Side-chain substitutions in a nanobody against a RelE/ParE toxin

The target was a bacterial RelE/ParE family toxin from a type II toxin-antitoxin system.

Target sequence: MRIFKTKWFAREASSHGISDDELYQAIQSALQGKVVDLGGGVYKKRLNKNRDRAIILTKSAGYWFYTFLYAKQDMANINHRELMGFRELAKHYANLSEEKTTVLVKSKELVEIYDDSKK

Starting nanobody, numbered sequentially rather than by an antibody scheme: EVQLVESGGGVVQPGGSLRLSCAASGFLIIASDMSWVRQAPGKGPEWVSSIDWVGGTKMYADSVKGRFTISRDNSKNTLYLQMNSLRPEDTALYYCAKDYDPSSSNYRSSQGTLVTVSS

Here is the predicted structure of the unmutated complex.
Amino acid sequence: MRIFKTKWFAREASSHGISDDELYQAIQSALQGKVVDLGGGVYKKRLNKNRDRAIILTKSAGYWFYTFLYAKQDMANINHRELMGFRELAKHYANLSEEKTTVLVKSKELVEIYDDSKK
Amino acid sequence: EVQLVESGGGVVQPGGSLRLSCAASGFLIIASDMSWVRQAPGKGPEWVSSIDWVGGTKMYADSVKGRFTISRDNSKNTLYLQMNSLRPEDTALYYCAKDYDPSSSNYRSSQGTLVTVSS
């Protein structure tokens, strides 16, 4: 299992006080079904004691990408246009080769939170 | 490494049209806020247009609204600026920028492409 966050998400999570450990635990909870499935490989997960919402994309059962974070008080939900954009991004991540994923990590556009293949 | 390469500039008469391209590598344009910025001789940078990655909202400076159209092709990782009804005051070096913020220098850009509008 591999878990990533985008550069943008990393900055927002830090400003909201959300640690990588919380992000890891949220994926474990999502694997047990405690997540909102928005379709097309897009999920919504509650974070930070229900104060925040994360948009999480999956490439397959083993790859998770944290992409967008918003406060519950600032937005009720993402709109349809935004959801279509996240679904398009999910398709893009699903087509990434390992080589291209490595490029994004080296350029710091993705930050790897967890990789159980390295243990 | 993040790289941006602009093309499509040239010399055109007033009222003419040009289409600028910005090919991106090292990051995903679909997951980035992208902007066009121009710099006329003897002036500082002027924001022209942006497209937000979430929702794809397009924004324009008042001076170009109705004449310029920003777009992207996510499959080609390329940003475009369609410039119609060009005026002499549009003469500038045009460049694309990732995460442009006029109050900071944290954005990424490159050398640009020159547009000259004269009779």

All structures and binding changes here are computational predictions, not measurements.

The first variant made the substitution I30F in the nanobody's first binding loop, where I30 rested against the target's helical residues E88 and L89. Placed in the starting design, I30F shifted predicted binding very unfavorably. The variant had no reliable placement on the target, so any reason is an inference, but the ring may have been too bulky to sit against the helix. The starting design remained the current lead.

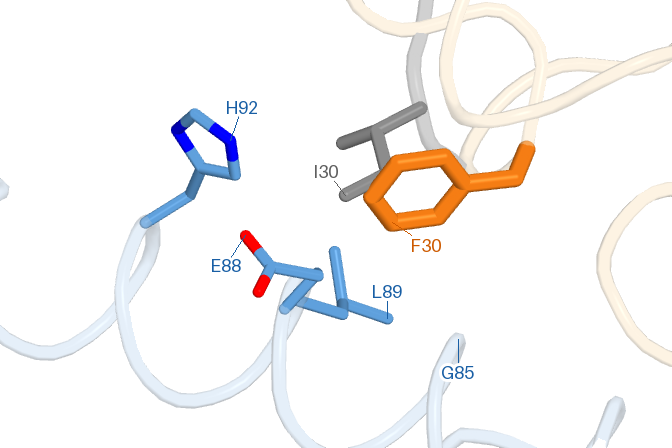
I30F beside target G85, E88, L89 and H92, with the old side chain gray, the new one orange and target residues blue. Throughout, dashed lines are the polar contacts of just the one model drawn; the text follows the consensus of the predictions, so the two can differ.

Next came L28H with V54I. L28 touched target Y93 and L104, while V54, in the second binding loop, touched target F68, E82 and F86. Introducing the pair greatly decreased predicted affinity and left the binding geometry uncertain. A polar histidine may have suited its greasy surroundings poorly, though the larger isoleucine could also have contributed.

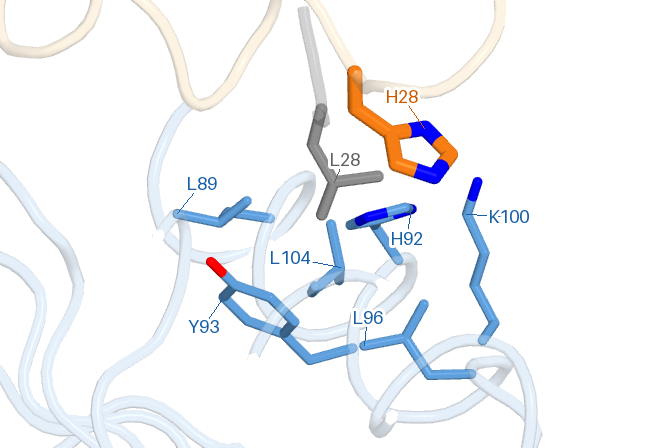
L28H near target L89, H92, Y93 and L104.

W53Q and T57S both altered the second loop. W53 lay against target T67, F68 and F86, whereas T57 had no consistent partner. Predicted affinity turned out lower. No dependable complex emerged, perhaps because glutamine could not replace tryptophan's broad contact with the two phenylalanines.

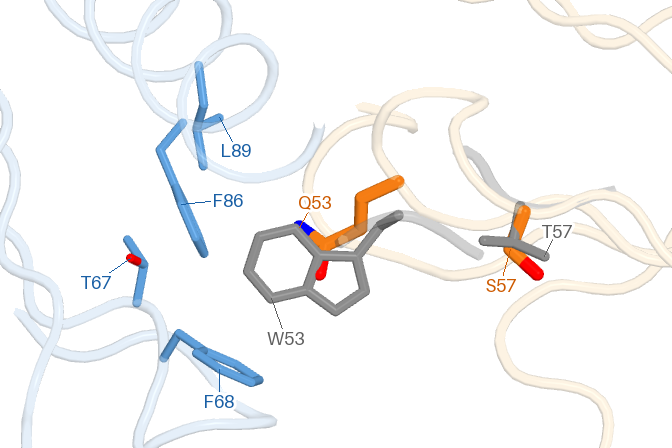
W53Q and T57S overlaid on the earlier pose, with target T67, F68, F86 and L89.

Another variant combined F27Y and G55N. F27 leaned on target E109, and G55 only grazed target R81 and E82. The modelled interface was worse than the current lead's, and its arrangement was unclear. Both substitutions added polar atoms near the target, but their effects could not be separated.

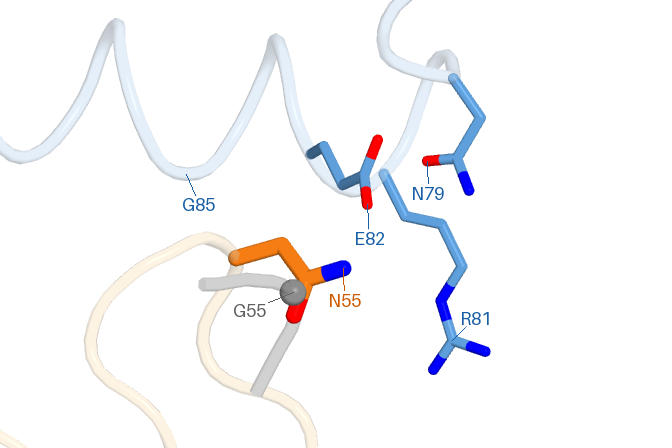
G55N near target N79, R81, E82 and G85.

G55E alone put an acid in place of that glycine beside target R81 and E82. It shifted predicted binding unfavorably, leaving no trustworthy contacts to inspect. The long side chain may have crowded the site or been repelled by target E82.

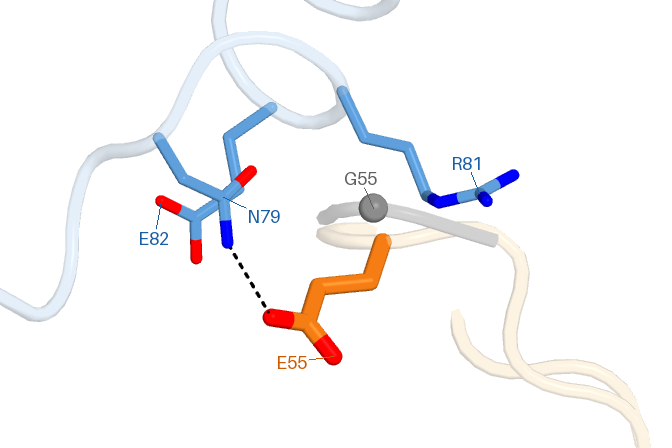
G55E with target N79, R81 and E82.

F27N and G55Q replaced the ring on target E109 and the glycine skimming target R81 and E82. Introducing them decreased predicted affinity, and the nanobody could not be placed with confidence. Lost aromatic packing, extra length at position 55, or both could have been responsible.

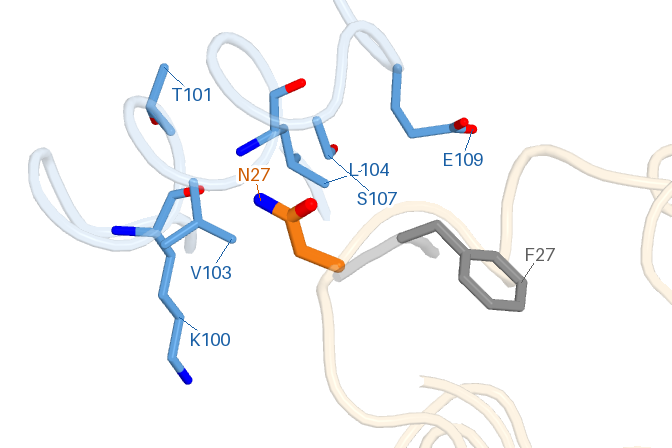
F27N overlaid on the earlier pose, near target V103, L104, S107 and E109.

K98S changed the base of the third binding loop, where K98 formed a salt bridge with target E109 while sitting near the like-charged target K7. Predicted affinity turned out far lower, with no well-defined binding mode. Serine is short and neutral, so the result suggested that the salt bridge was worth more than any relief from repulsion.

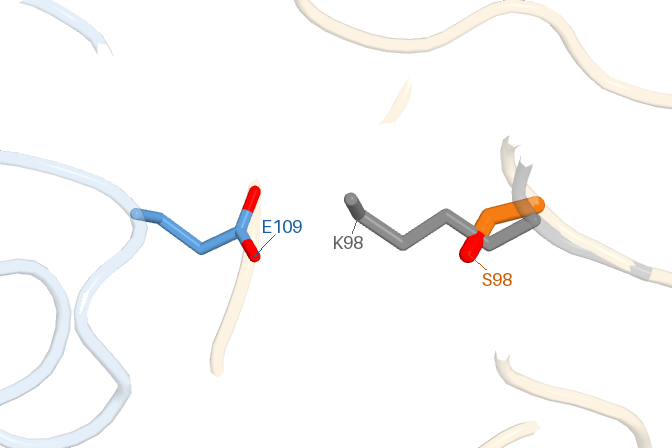
K98S overlaid on the earlier pose, with target E109.

I30K and W53N came together, replacing the isoleucine on target E88 and L89 and the tryptophan on target T67, F68 and F86. The computed interface was much worse than the current lead's, and its geometry was unresolved. Lysine could in principle pair with target E88, but giving up two hydrophobic side chains probably outweighed any such gain.

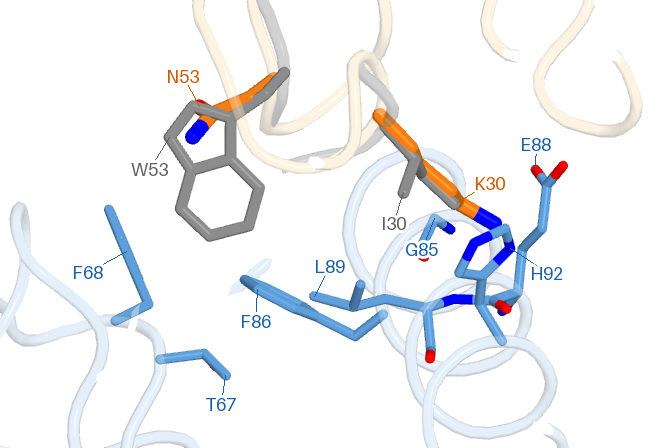
W53N and I30K overlaid on the earlier pose, near target F68, F86, E88 and L89.

G26I and F27E changed neighbors in the first loop. The backbone of G26 hydrogen-bonded to target S107, and F27 contacted target E109. Together they moved predicted binding in an unfavorable direction. The resulting structure was uncertain, but an acid beside target E109 could have been repelled, and isoleucine could have strained the loop.

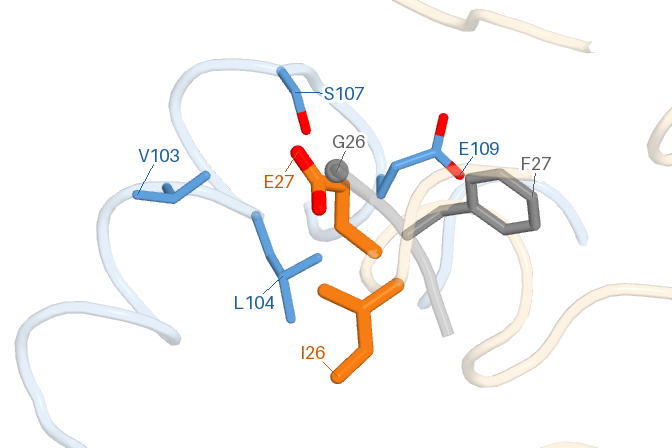
F27E and G26I with target V103, L104, S107 and E109.

L28W was then paired with G55E, enlarging both the leucine on target Y93 and L104 and the glycine near target R81 and E82. The pair sharply decreased predicted affinity and gave no convincing placement. Since G55E alone had cost less, tryptophan probably added a penalty of its own, perhaps by overfilling the leucine's space.

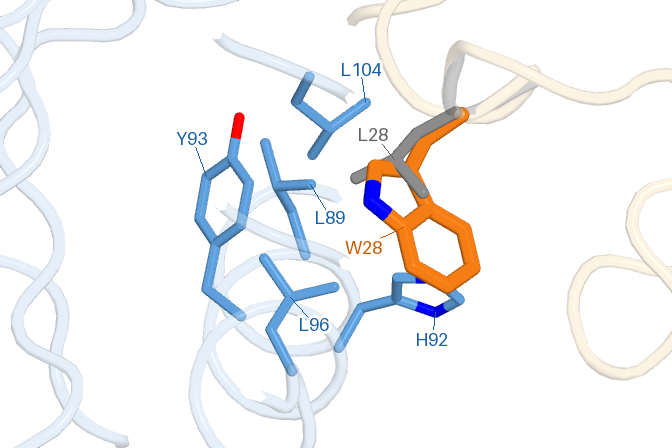
L28W overlaid on the earlier pose, near target L89, H92, Y93 and L104.

I30Y with K98R altered the contact with target E88 and L89 and the salt bridge to target E109. Expected affinity came out far lower, and the new contacts could not be read reliably. Arginine kept the positive charge, while tyrosine resembled the earlier phenylalanine, making the ring a plausible but unproven cause.

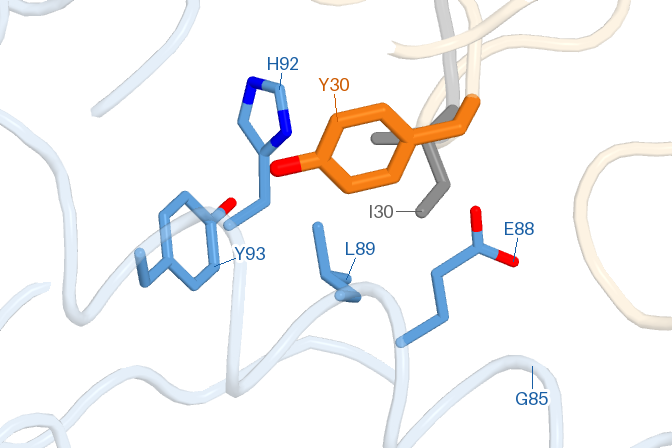
I30Y overlaid on the earlier pose, near target G85, E88, L89 and H92.

G55P put a rigid proline where glycine brushed target R81 and E82. The predicted interface was about as good as that of the current lead, which stayed the starting design. Proline packed against both residues and binder I30 reached target H92, but binder A31 lost target L89 and binder V54 lost target F68. These changes may have cancelled out, and glycine's flexibility was apparently dispensable.

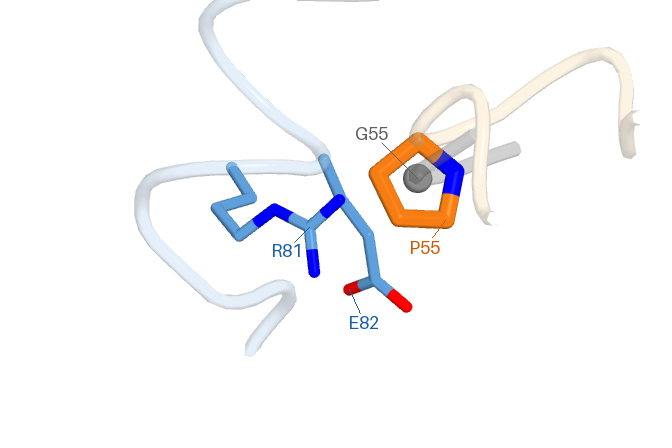
G55P with target R81 and E82.

I30N swapped the isoleucine on target E88 and L89 for a polar residue of similar size. In the current lead, it shifted modelled binding very unfavorably, with no settled orientation on the target. Taken with I30F, this suggested that the position needed both hydrophobic character and a modest size.

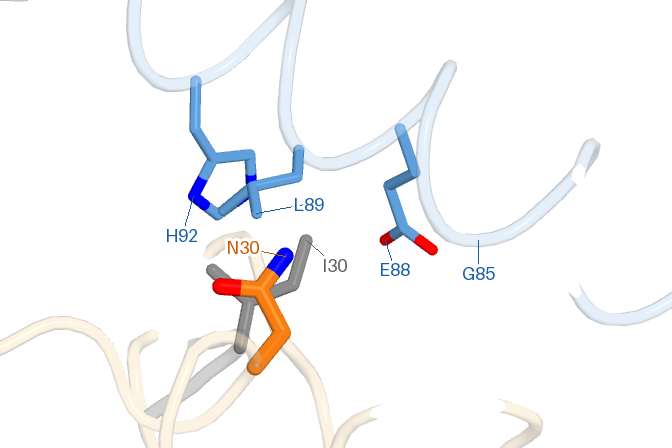
I30N with target G85, E88, L89 and H92.

W53R and T57S replaced the tryptophan on target T67, F68 and F86 and the threonine that lacked a steady partner. Introducing them increased predicted affinity, and this variant became the current lead. R53 lay against target W8, and S57 hydrogen-bonded to target R81. Binder V54 traded target F68 and E82 for G85, while binder A31 lost target L89.

Arginine's flat, charged tip can interact favorably with a tryptophan ring, which may explain the new contact. The earlier W53Q variant also carried T57S, so arginine was predicted to serve better than glutamine, although serine's share of the gain remained unknown.

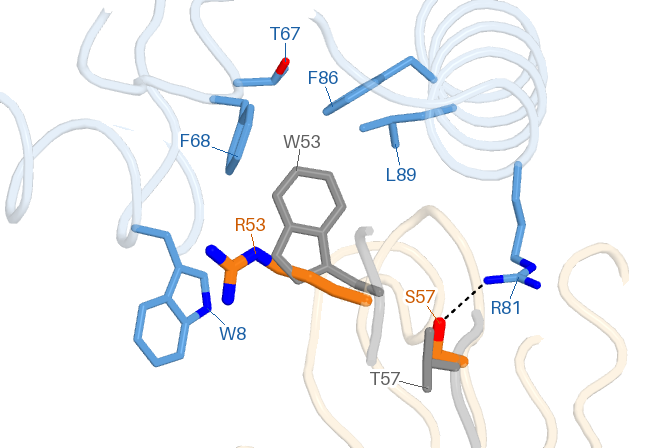
W53R and T57S near target W8, T67, F68, R81 and F86.

K58T and S103N, in the second and third loops, changed residues with no lasting target contact. Predicted affinity turned out higher, and both were carried forward in the current lead. Neither new residue engaged the target consistently, so the contacts did not explain the gain or show which substitution mattered.

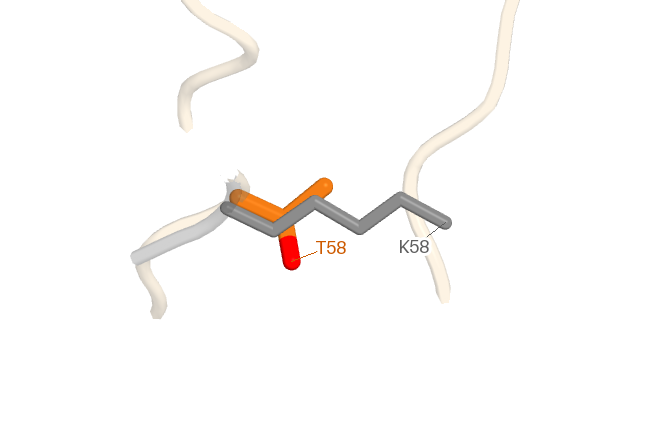
K58T, with no target residue close enough to draw.

L28I moved the branch point of the side chain touching target Y93 and L104. The modelled interface was far worse than the current lead's, so leucine stayed. I28 kept target Y93 but touched H92 instead of L104, and binder I30 shifted from target H92 to G85. Branching nearer the backbone probably changed how the loop sat, suggesting that hydrophobicity alone was not enough here.

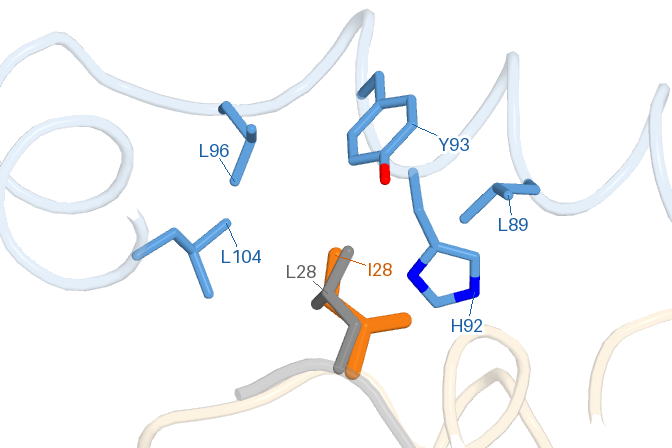
L28I near target L89, H92, Y93 and L104.

D52R reversed the charge of a second-loop residue that had no regular partner on the target. It shifted predicted binding favorably and joined the current lead. R52 made no steady target contact either, leaving the improvement without a direct explanation. A change in loop shape or longer-range electrostatics was possible.

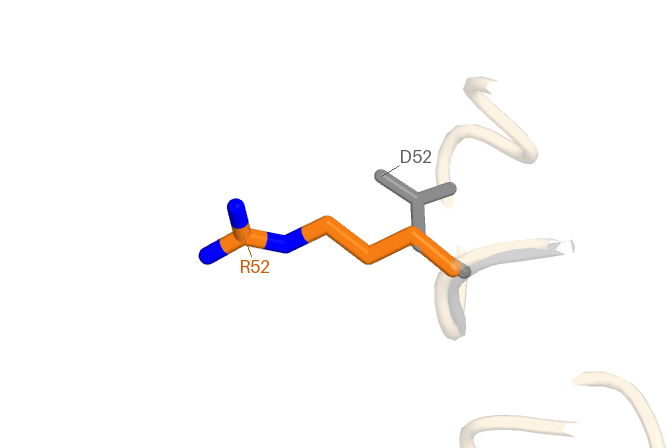
D52R, with no target residue near enough to be shown.

R53M replaced the arginine lying against target W8 with a long, neutral side chain. Introducing it greatly decreased predicted affinity, so arginine was kept. Methionine still touched target W8, but that tryptophan lost its hydrogen bond to the backbone of binder A31 and its packing with binder D99. Arginine's charged tip may therefore have helped organize a whole cluster of contacts.

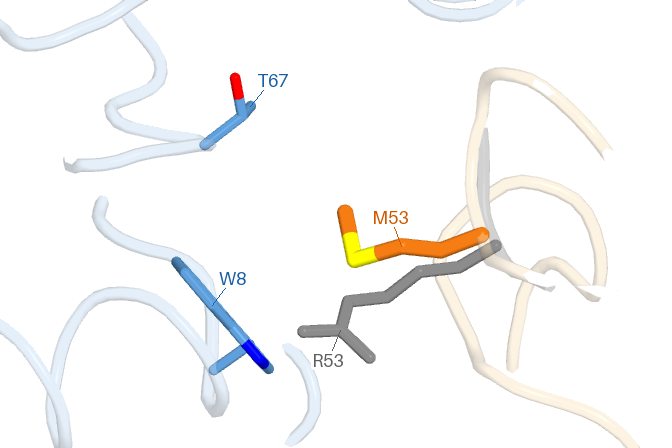
R53M with target W8 and T67.

The best design overall carried D52R, W53R, T57S, K58T and S103N. It was predicted to bind far better than the starting nanobody, with a confidently modelled interface.

Final sequence: EVQLVESGGGVVQPGGSLRLSCAASGFLIIASDMSWVRQAPGKGPEWVSSIRRVGGSTMYADSVKGRFTISRDNSKNTLYLQMNSLRPEDTALYYCAKDYDPNSSNYRSSQGTLVTVSS

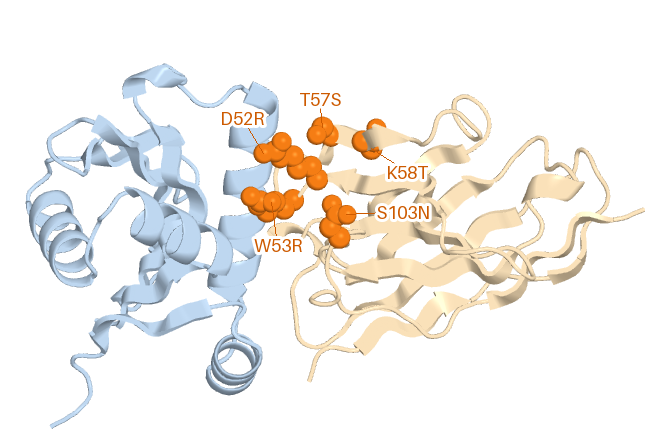
The whole final complex, with the target pale blue, the binder pale orange and side chains that differ from the start as orange spheres.

Against this target, the predictions favored closely fitting aliphatic side chains in the binder's first loop: leucine at 28 against target Y93, and isoleucine at 30 against target E88 and L89. Binder V54 added packing on target G85 and F86, binder F27 rested on target E109, and binder N74 hydrogen-bonded to target E88, though none of these three was tested alone.

Around target W8, they favored arginine at binder position 53, accompanied by the A31 backbone hydrogen bond and packing from D99. Two salt bridges completed the interface, from binder K98 to target E109 and from binder D99 to target K7. Arginine at 52 and the K58T and S103N pair also helped predicted binding without steady target contacts.

The predictions argued against an aromatic or polar residue at binder position 30, a larger or differently branched one at 28, glutamine or methionine at 53, glutamate at 55, and trading the positive charge at 98 for serine.